# Tuning a minibinder against a KH domain protein

The target was a KH domain-containing protein from Campylobacterales, or possibly one domain of it. KH domains are small folds best known for binding RNA.

Target sequence: MVEKFLETFAKMIADHPQKIRVEREDIDDSFCTITLFADENDTGKLIGKNGKMISSIKSVISGCKAKENRSYRINIQAQ

The starting design, an 88-residue helical minibinder: MSLAEKLEKLAKKDPDARKDLAFFLLVFLYNSDDDDDDEVEEMLRALRFFVRRYPGEVRSALEEFREFMKDSGDDADEFVEYLLAELQ

Predicted starting complex, target first:
């Protein structure tokens, strides 16, 4: 499941893994929004230098985990 | 603990994550192909660990990576050749 991978990976990176929470919202049959909630001080690590970390995570979700014919939008929100 | 060490630790504890972590390493290194810093070297070390310890999962991740790059309009062949040379 896409959200489980994202949650596990984010908790591995985060200084505050207890604040990591992932929510999935299916907008329609072909579009899904995934929101990653993280501590304010962890969002930079999840994005990475020049966005390399979040781009790599998005690629995993797009290519390896999401074998459905769906588009995913991933948002990061501080808590 | 470095990200490479965290990846190795997670792979040891969770067999279901191994292929996805190998795929992450491939994409991360691809996005860093013009970088020659300590982080790249650590990720290469981690990928070498995965190749030696989890060859089946790495093979599956490589197949998915090549398909993913083709779907994105990129040719991964030069990058894969580079990695094979580095993983000796």
């Amino acid at each position: 499941m896409v959200e489980k991978f994202l949650e596990t990976f984010a908790k591995m990176i985060a200084d505050h893994p207890q604040k990591i929470r992932v929510e999935r919202e299916d907008i329609d049959d072909s579009f899904c929004t995934i929101t990653l909630f993280a501590d304010e001080n962890d969002t930079g690590k999840l994005i990475g230098k020049n966005g390399k970390m979040i781009s790599s995570i998005k690629s995993v979700i797009s290519g390896c985990k999401a074998k459905e014919n769906r588009s995913y939008r991933i948002n990061i929100q501080a808590q | 603990m470095s990200l490479a060490e965290k990846l190795e630790k997670l792979a040891k504890k969770d067999p279901d994550a191994r292929k996805d972590l190998a795929f992450f390493l491939l994409v991360f290194l691809y996005n860093s192909d013009d970088d020659d810093d300590d982080e790249v070297e650590e990720m290469l070390r981690a990928l070498r660990f995965f190749v030696r310890r989890y060859p089946g999962e790495v093979r599956s991740a490589l197949e998915e990576f090549r398909e993913f790059m083709k779907d994105s309009g990129d040719d991964a062949d030069e990058f894969v050749e580079y990695l094979l040379a580095e993983l000796q």

The site on the target was mostly helical, with a hydrophobic patch that included F5, F9, M12, M53 and V60. Around it lay small residues such as S56, S59, G63 and C64, and lysines such as K52 and K65. The binder lay across this surface mainly with its second helix.

Every structure and outcome here was computed, with a model's assessment of the interface standing in for an experiment. Each step made one mutation in the binder and compared it with the running best, initially the starting design.

## Step 1: F24E

F24, on the binder's second helix, rested against the target's F9, M53, S56 and V60. When it became glutamate, the predicted complex was far weaker.

The model could no longer place the binder with confidence, leaving no new contacts to read. Glutamate probably lacked the phenyl ring's fit to this greasy patch, and burying a charge is costly.

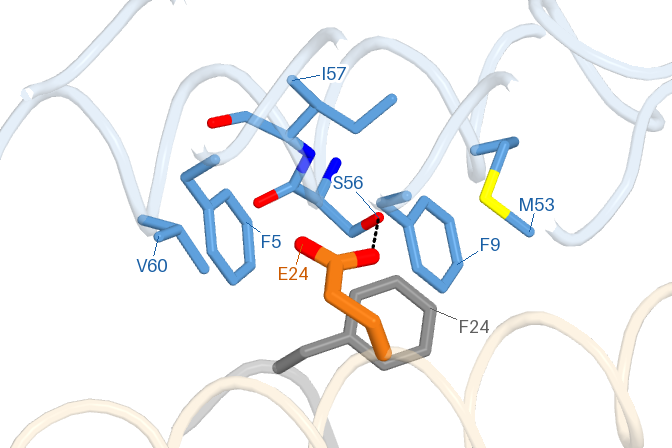
F24E near target F5, F9, M53, S56, I57 and V60, with the old side chain gray, the new one orange and target residues blue. The close-ups each come from a single predicted structure, whose polar contacts are dashed; some don't hold up in repeat predictions, and the text doesn't count them.

## Step 2: K19E

K19, also on the second helix, sat close to a like charge, the target's K67. Following K19E, predicted affinity decreased relative to the running best.

E19 found no stable partner. Elsewhere, binder L7 left target F9, and binder N31 and S32 lost their hydrogen bonds to target S56 and K52. Removing a repulsion should help in principle, and the local contacts did not explain why it failed to here.

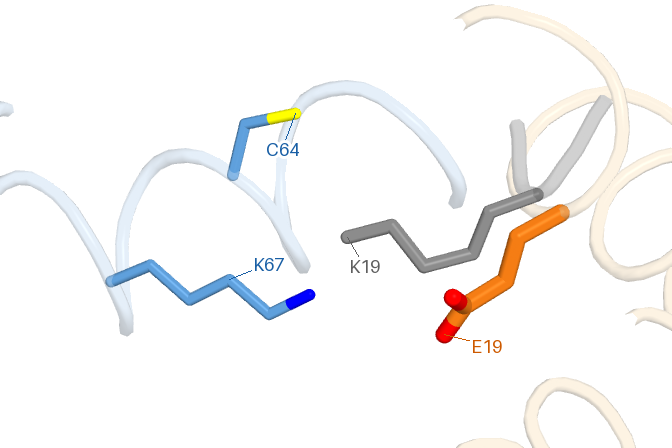
K19E with target C64 and K67.

## Step 3: N31L

N31, late in the second helix, lay against target K52 and hydrogen-bonded to target S56. According to the model, N31L decreased binding.

Leucine touched K52 and S55 but could not form the hydrogen bond. Binder F23 picked up target S59, while binder F24 lost target V60. This polar spot seemed to value a hydrogen bond above extra hydrophobic surface.

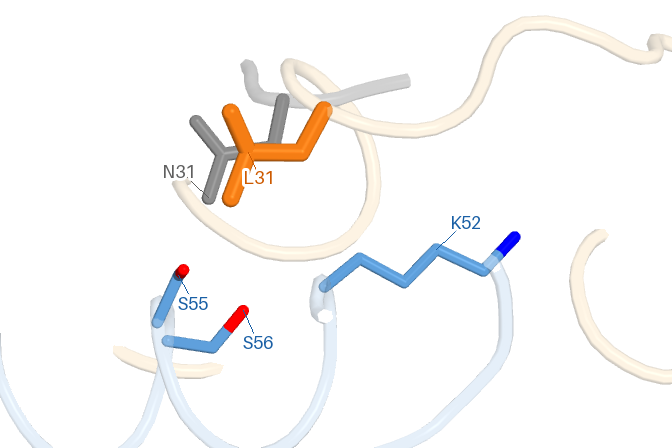
N31L with target K52, S55 and S56.

## Step 4: E39P

E39, on the binder's third helix, formed a salt bridge with target K52. With proline in its place, the modelled complex was weaker.

P39 had no lasting contact with the target, and the hydrogen bond from binder N31 to target S56 disappeared too. Losing the charge pair was the simplest explanation, though proline may also have strained the helix.

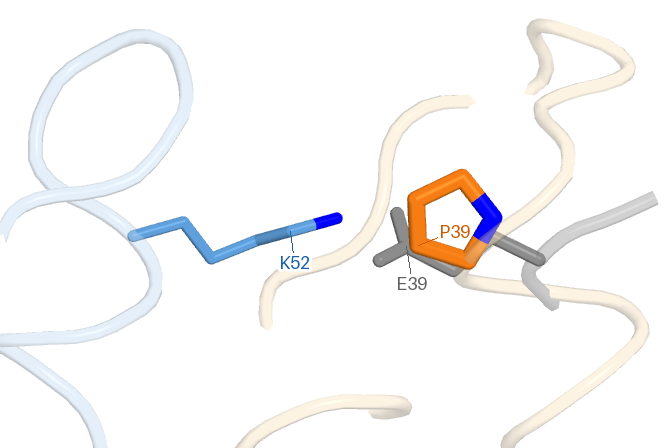
E39P with target K52.

## Step 5: E39V

This mutation swapped the same glutamate, the partner of target K52, for a small branched hydrophobe. Computed affinity fell relative to the running best.

V39 did not engage the target. Binder M43 gained contact with target M53, but binder L7 lost target F9 and the N31 hydrogen bond went again. The new hydrophobic contact apparently could not make up for the missing salt bridge.

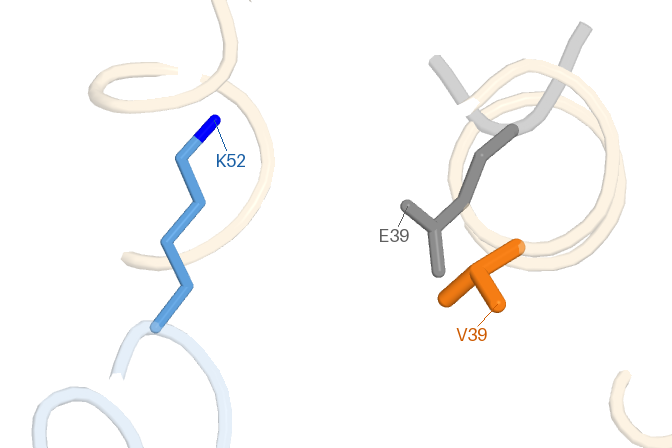
E39V with target K52.

## Step 6: F23Q

F23, on the second helix, covered the target's V60 and C64. The model indicated that F23Q reduced binding.

Glutamine kept only C64. Binder L7 and L21 both came away from target F9, and binder F24 from V60. The large nonpolar ring probably helped seat its neighbors as well as itself, which a flexible polar side chain could not do.

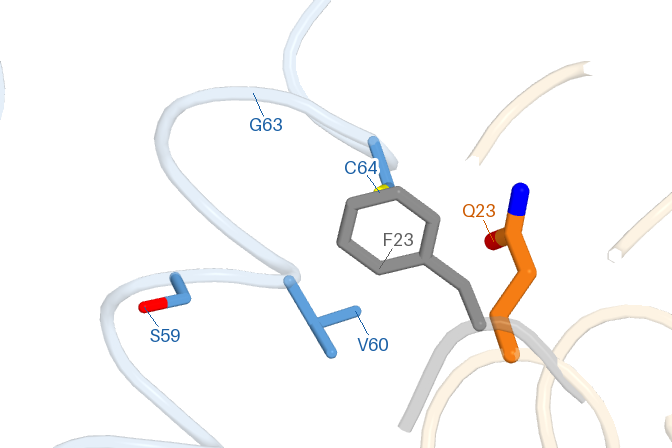
F23Q with target S59, V60, G63 and C64.

## Step 7: E39S

Here the glutamate that paired with target K52 gave way to a short polar residue. With serine introduced, the complex was predicted to be weaker.

S39 made no consistent contact, and the binder again lost the L7 contact with target F9 and the N31 bond to target S56. Polarity alone seemed insufficient, since serine has neither glutamate's reach nor its charge.

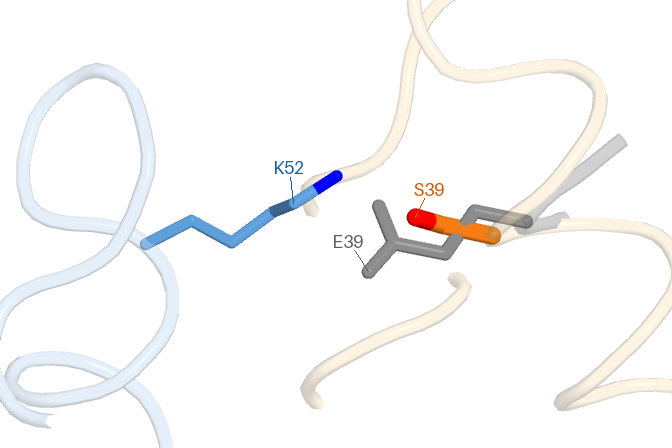
E39S with target K52.

## Step 8: F28W

F28, one helical turn beyond F24, leaned on target K52 and M53. After F28W, expected affinity dropped sharply against the running best.

No reliable binding arrangement emerged. Tryptophan is aromatic too, so the position may depend on phenylalanine's particular shape, though there were no contacts to confirm this.

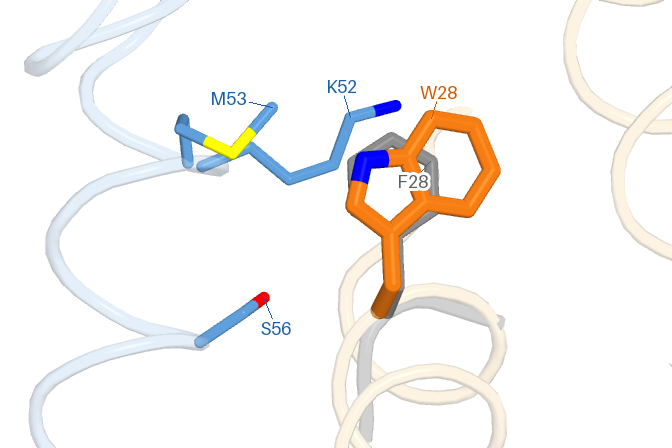
F28W, with the variant laid onto the earlier design's pose, beside target K52, M53 and S56.

## Step 9: E39A

Alanine trimmed E39, with its salt bridge to target K52, down to a methyl group. In the model, this decreased binding.

A39 stayed out of the interface, and the same L7 and N31 interactions were lost as with serine. Because alanine suits helices well, a disturbed backbone was an unlikely cause. Proline, valine, serine and alanine all lacked the negative charge, which pointed to the salt bridge.

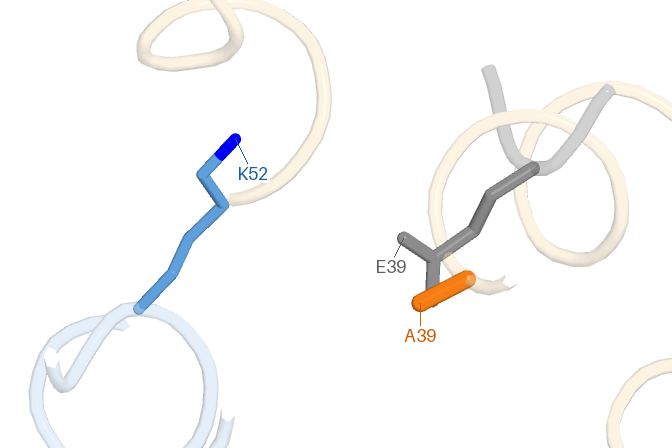
E39A with target K52.

## Step 10: F24W

This mutation put a larger aromatic in place of F24, amid target F9, M53, S56 and V60. The resulting complex was predicted to be much weaker.

As with glutamate, the model found no convincing placement for the binder. The failure of both a charged residue and a bulkier ring suggested a snug pocket that needed the right size as well as hydrophobicity.

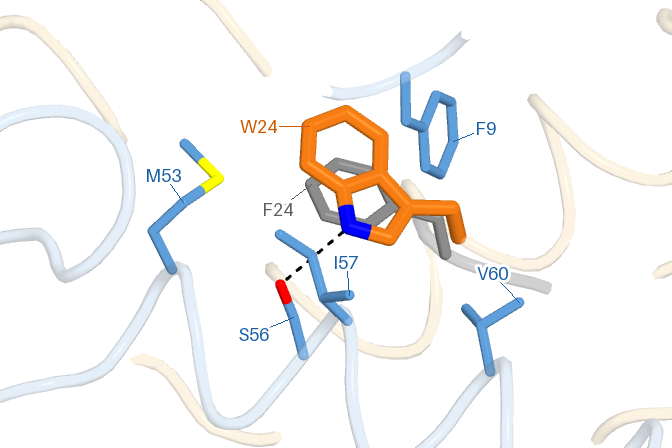
F24W with target F9, M53, S56, I57 and V60.

## Step 11: F28L

Leucine offered a smaller, aliphatic replacement for F28 against target K52 and M53. Relative to the running best, predicted affinity decreased steeply.

The binder's position was again uncertain. With tryptophan and leucine both faring so poorly, a flat ring of phenylalanine's size was probably what fitted against those long target side chains.

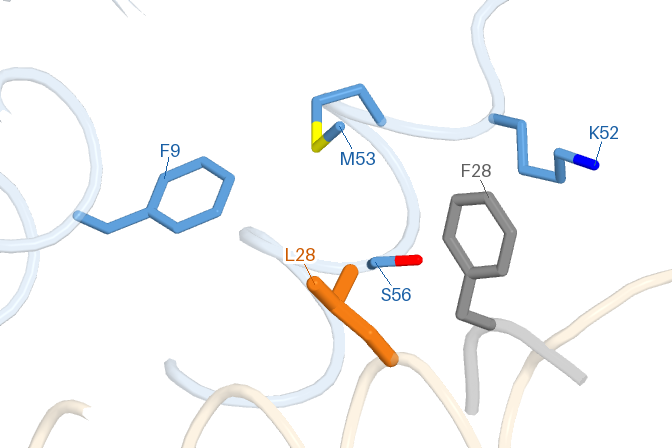
F28L with target F9, K52, M53 and S56.

## Step 12: V27A

V27, between the phenylalanines of the second helix, touched target S56 and S59. According to the model, V27A greatly increased binding, and it became the new running best.

A27 touched only S56, while binder L3, near the N-terminus, gained contacts with target M12, I13 and M53. A likely reading was that branched valine had crowded the target's helix, and that alanine let the surfaces settle together. Alanine is also the better helix former.

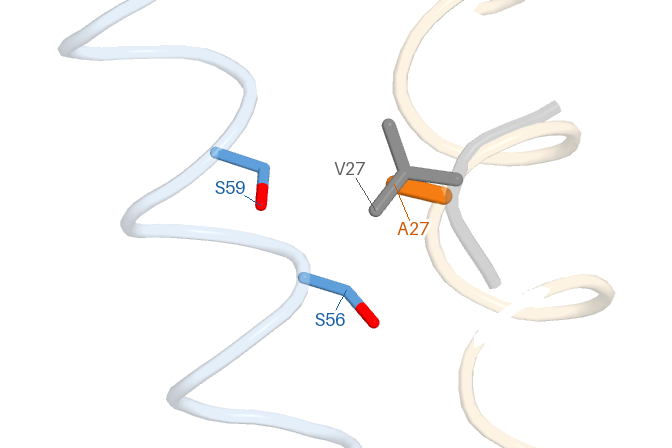
V27A with target S56 and S59.

## Step 13: F68H

In the running best, now carrying V27A, F68 on the fourth helix lay over target S59, S62 and G63. With histidine there, the predicted complex was about as tight as before, and the mutation was not kept.

H68 held S62 and G63 but lost S59. This shallow, fairly polar surface seemed to accept either flat ring.

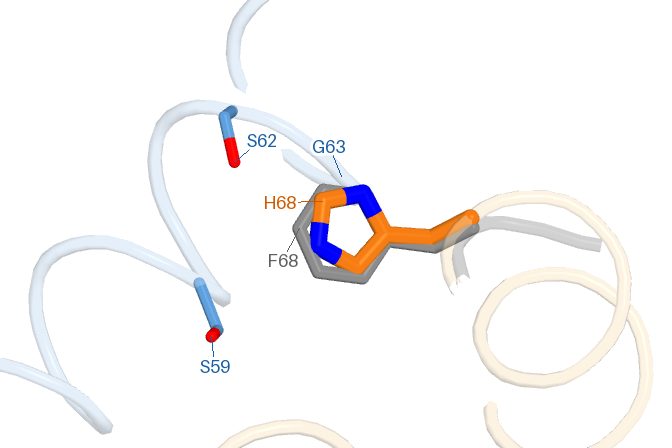
F68H with target S59, S62 and G63.

## Step 14: D20Y

D20, early in the second helix, touched target C64 and K65 and formed a salt bridge with the latter. Following D20Y, computed affinity increased over the running best, and the mutation was carried forward alongside V27A.

Tyrosine gave up the salt bridge but reached target V2, F5, V60 and C64. Binder L10 gained target T8, A17 gained target F5, and K19 gained target C64, while the L3 contacts from step 12 disappeared. The ring probably covered hydrophobic surface that aspartate had left unused, outweighing the lost charge pair.

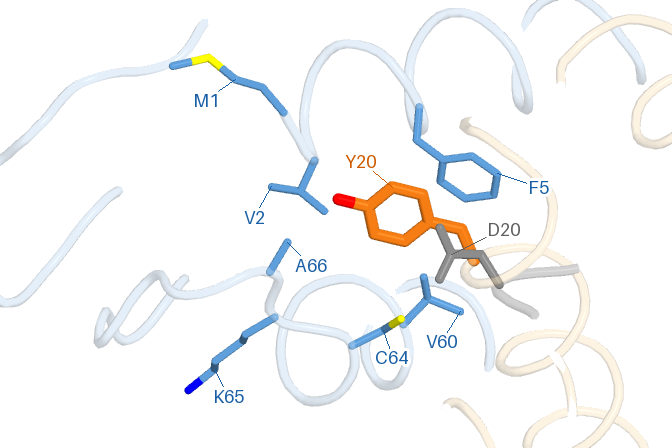
D20Y with target residues including V2, F5, V60, C64 and K65.

## Step 15: K19E

With A27 and Y20 in place, binder K19 now rested against target C64. The model predicted that K19E increased binding, and it joined the running best.

E19 touched both C64 and K65, and binder Y20 also gained K65. No salt bridge appeared, though a negative charge plausibly suited the nearby lysine. The same mutation had hurt in step 2, so its value depended on context. Perhaps it helped once the neighboring acid, D20, was gone, but V27A had also arrived in between.

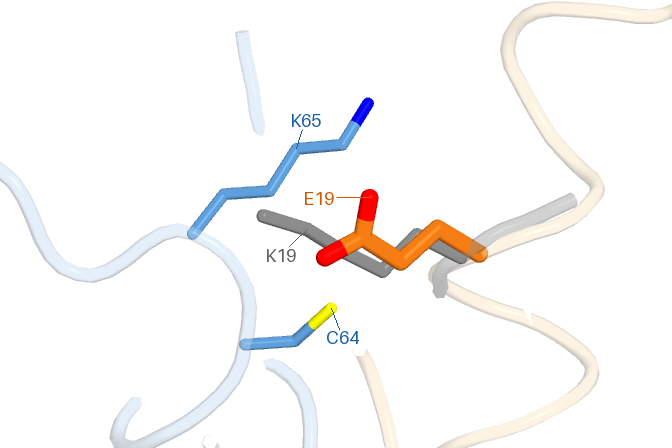
K19E with target C64 and K65.

## Step 16: E64S

Binder E64, on the fourth helix, touched target C64 and hydrogen-bonded to the backbone of target K65. When serine was introduced, the modelled complex was little different, and the running best kept E64.

S64 only grazed target G63, C64 and K65. The lost hydrogen bond apparently contributed little, perhaps because water competes well at the rim of an interface.

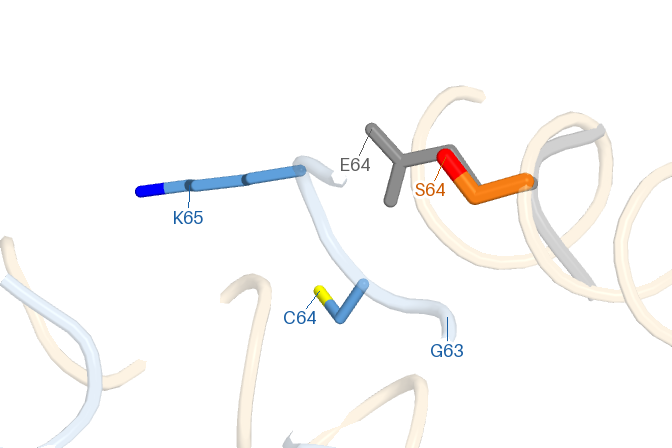
E64S with target G63, C64 and K65.

## What this target wants from a binder

The best design carried K19E, D20Y and V27A. It was predicted to bind far better than the start, with a confidently modelled interface.

Final sequence: MSLAEKLEKLAKKDPDAREYLAFFLLAFLYNSDDDDDDEVEEMLRALRFFVRRYPGEVRSALEEFREFMKDSGDDADEFVEYLLAELQ

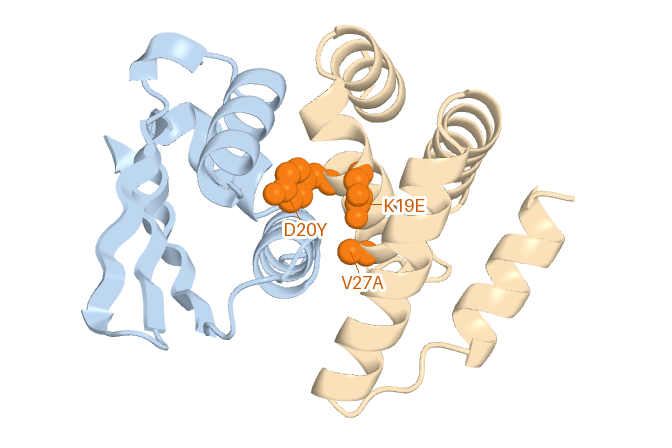
The final complex, with the target pale blue, the binder pale orange and the side chains that differ from the start as orange spheres.

The predictions favored an interface carried by the binder's second helix. They called for phenylalanine at 24, against target F9, M53 and V60, and at 28, beside target K52. Phenylalanine also suited 23, and tyrosine at 20 extended the aromatic cover to target V2 and F5. Position 27, facing target S56, did best with small alanine.

Around that core, the model preferred N31 for its hydrogen bond to target S56 and E39 for its salt bridge to target K52. Glutamate at 19 was favored only with Y20 and A27 present. Binder positions 64 and 68 each tolerated the one substitution tried.

The predictions argued against resizing the rings at 24 or 28, putting polar side chains at 23 or 24, crowding 27, making 31 hydrophobic, or removing the charge at 39.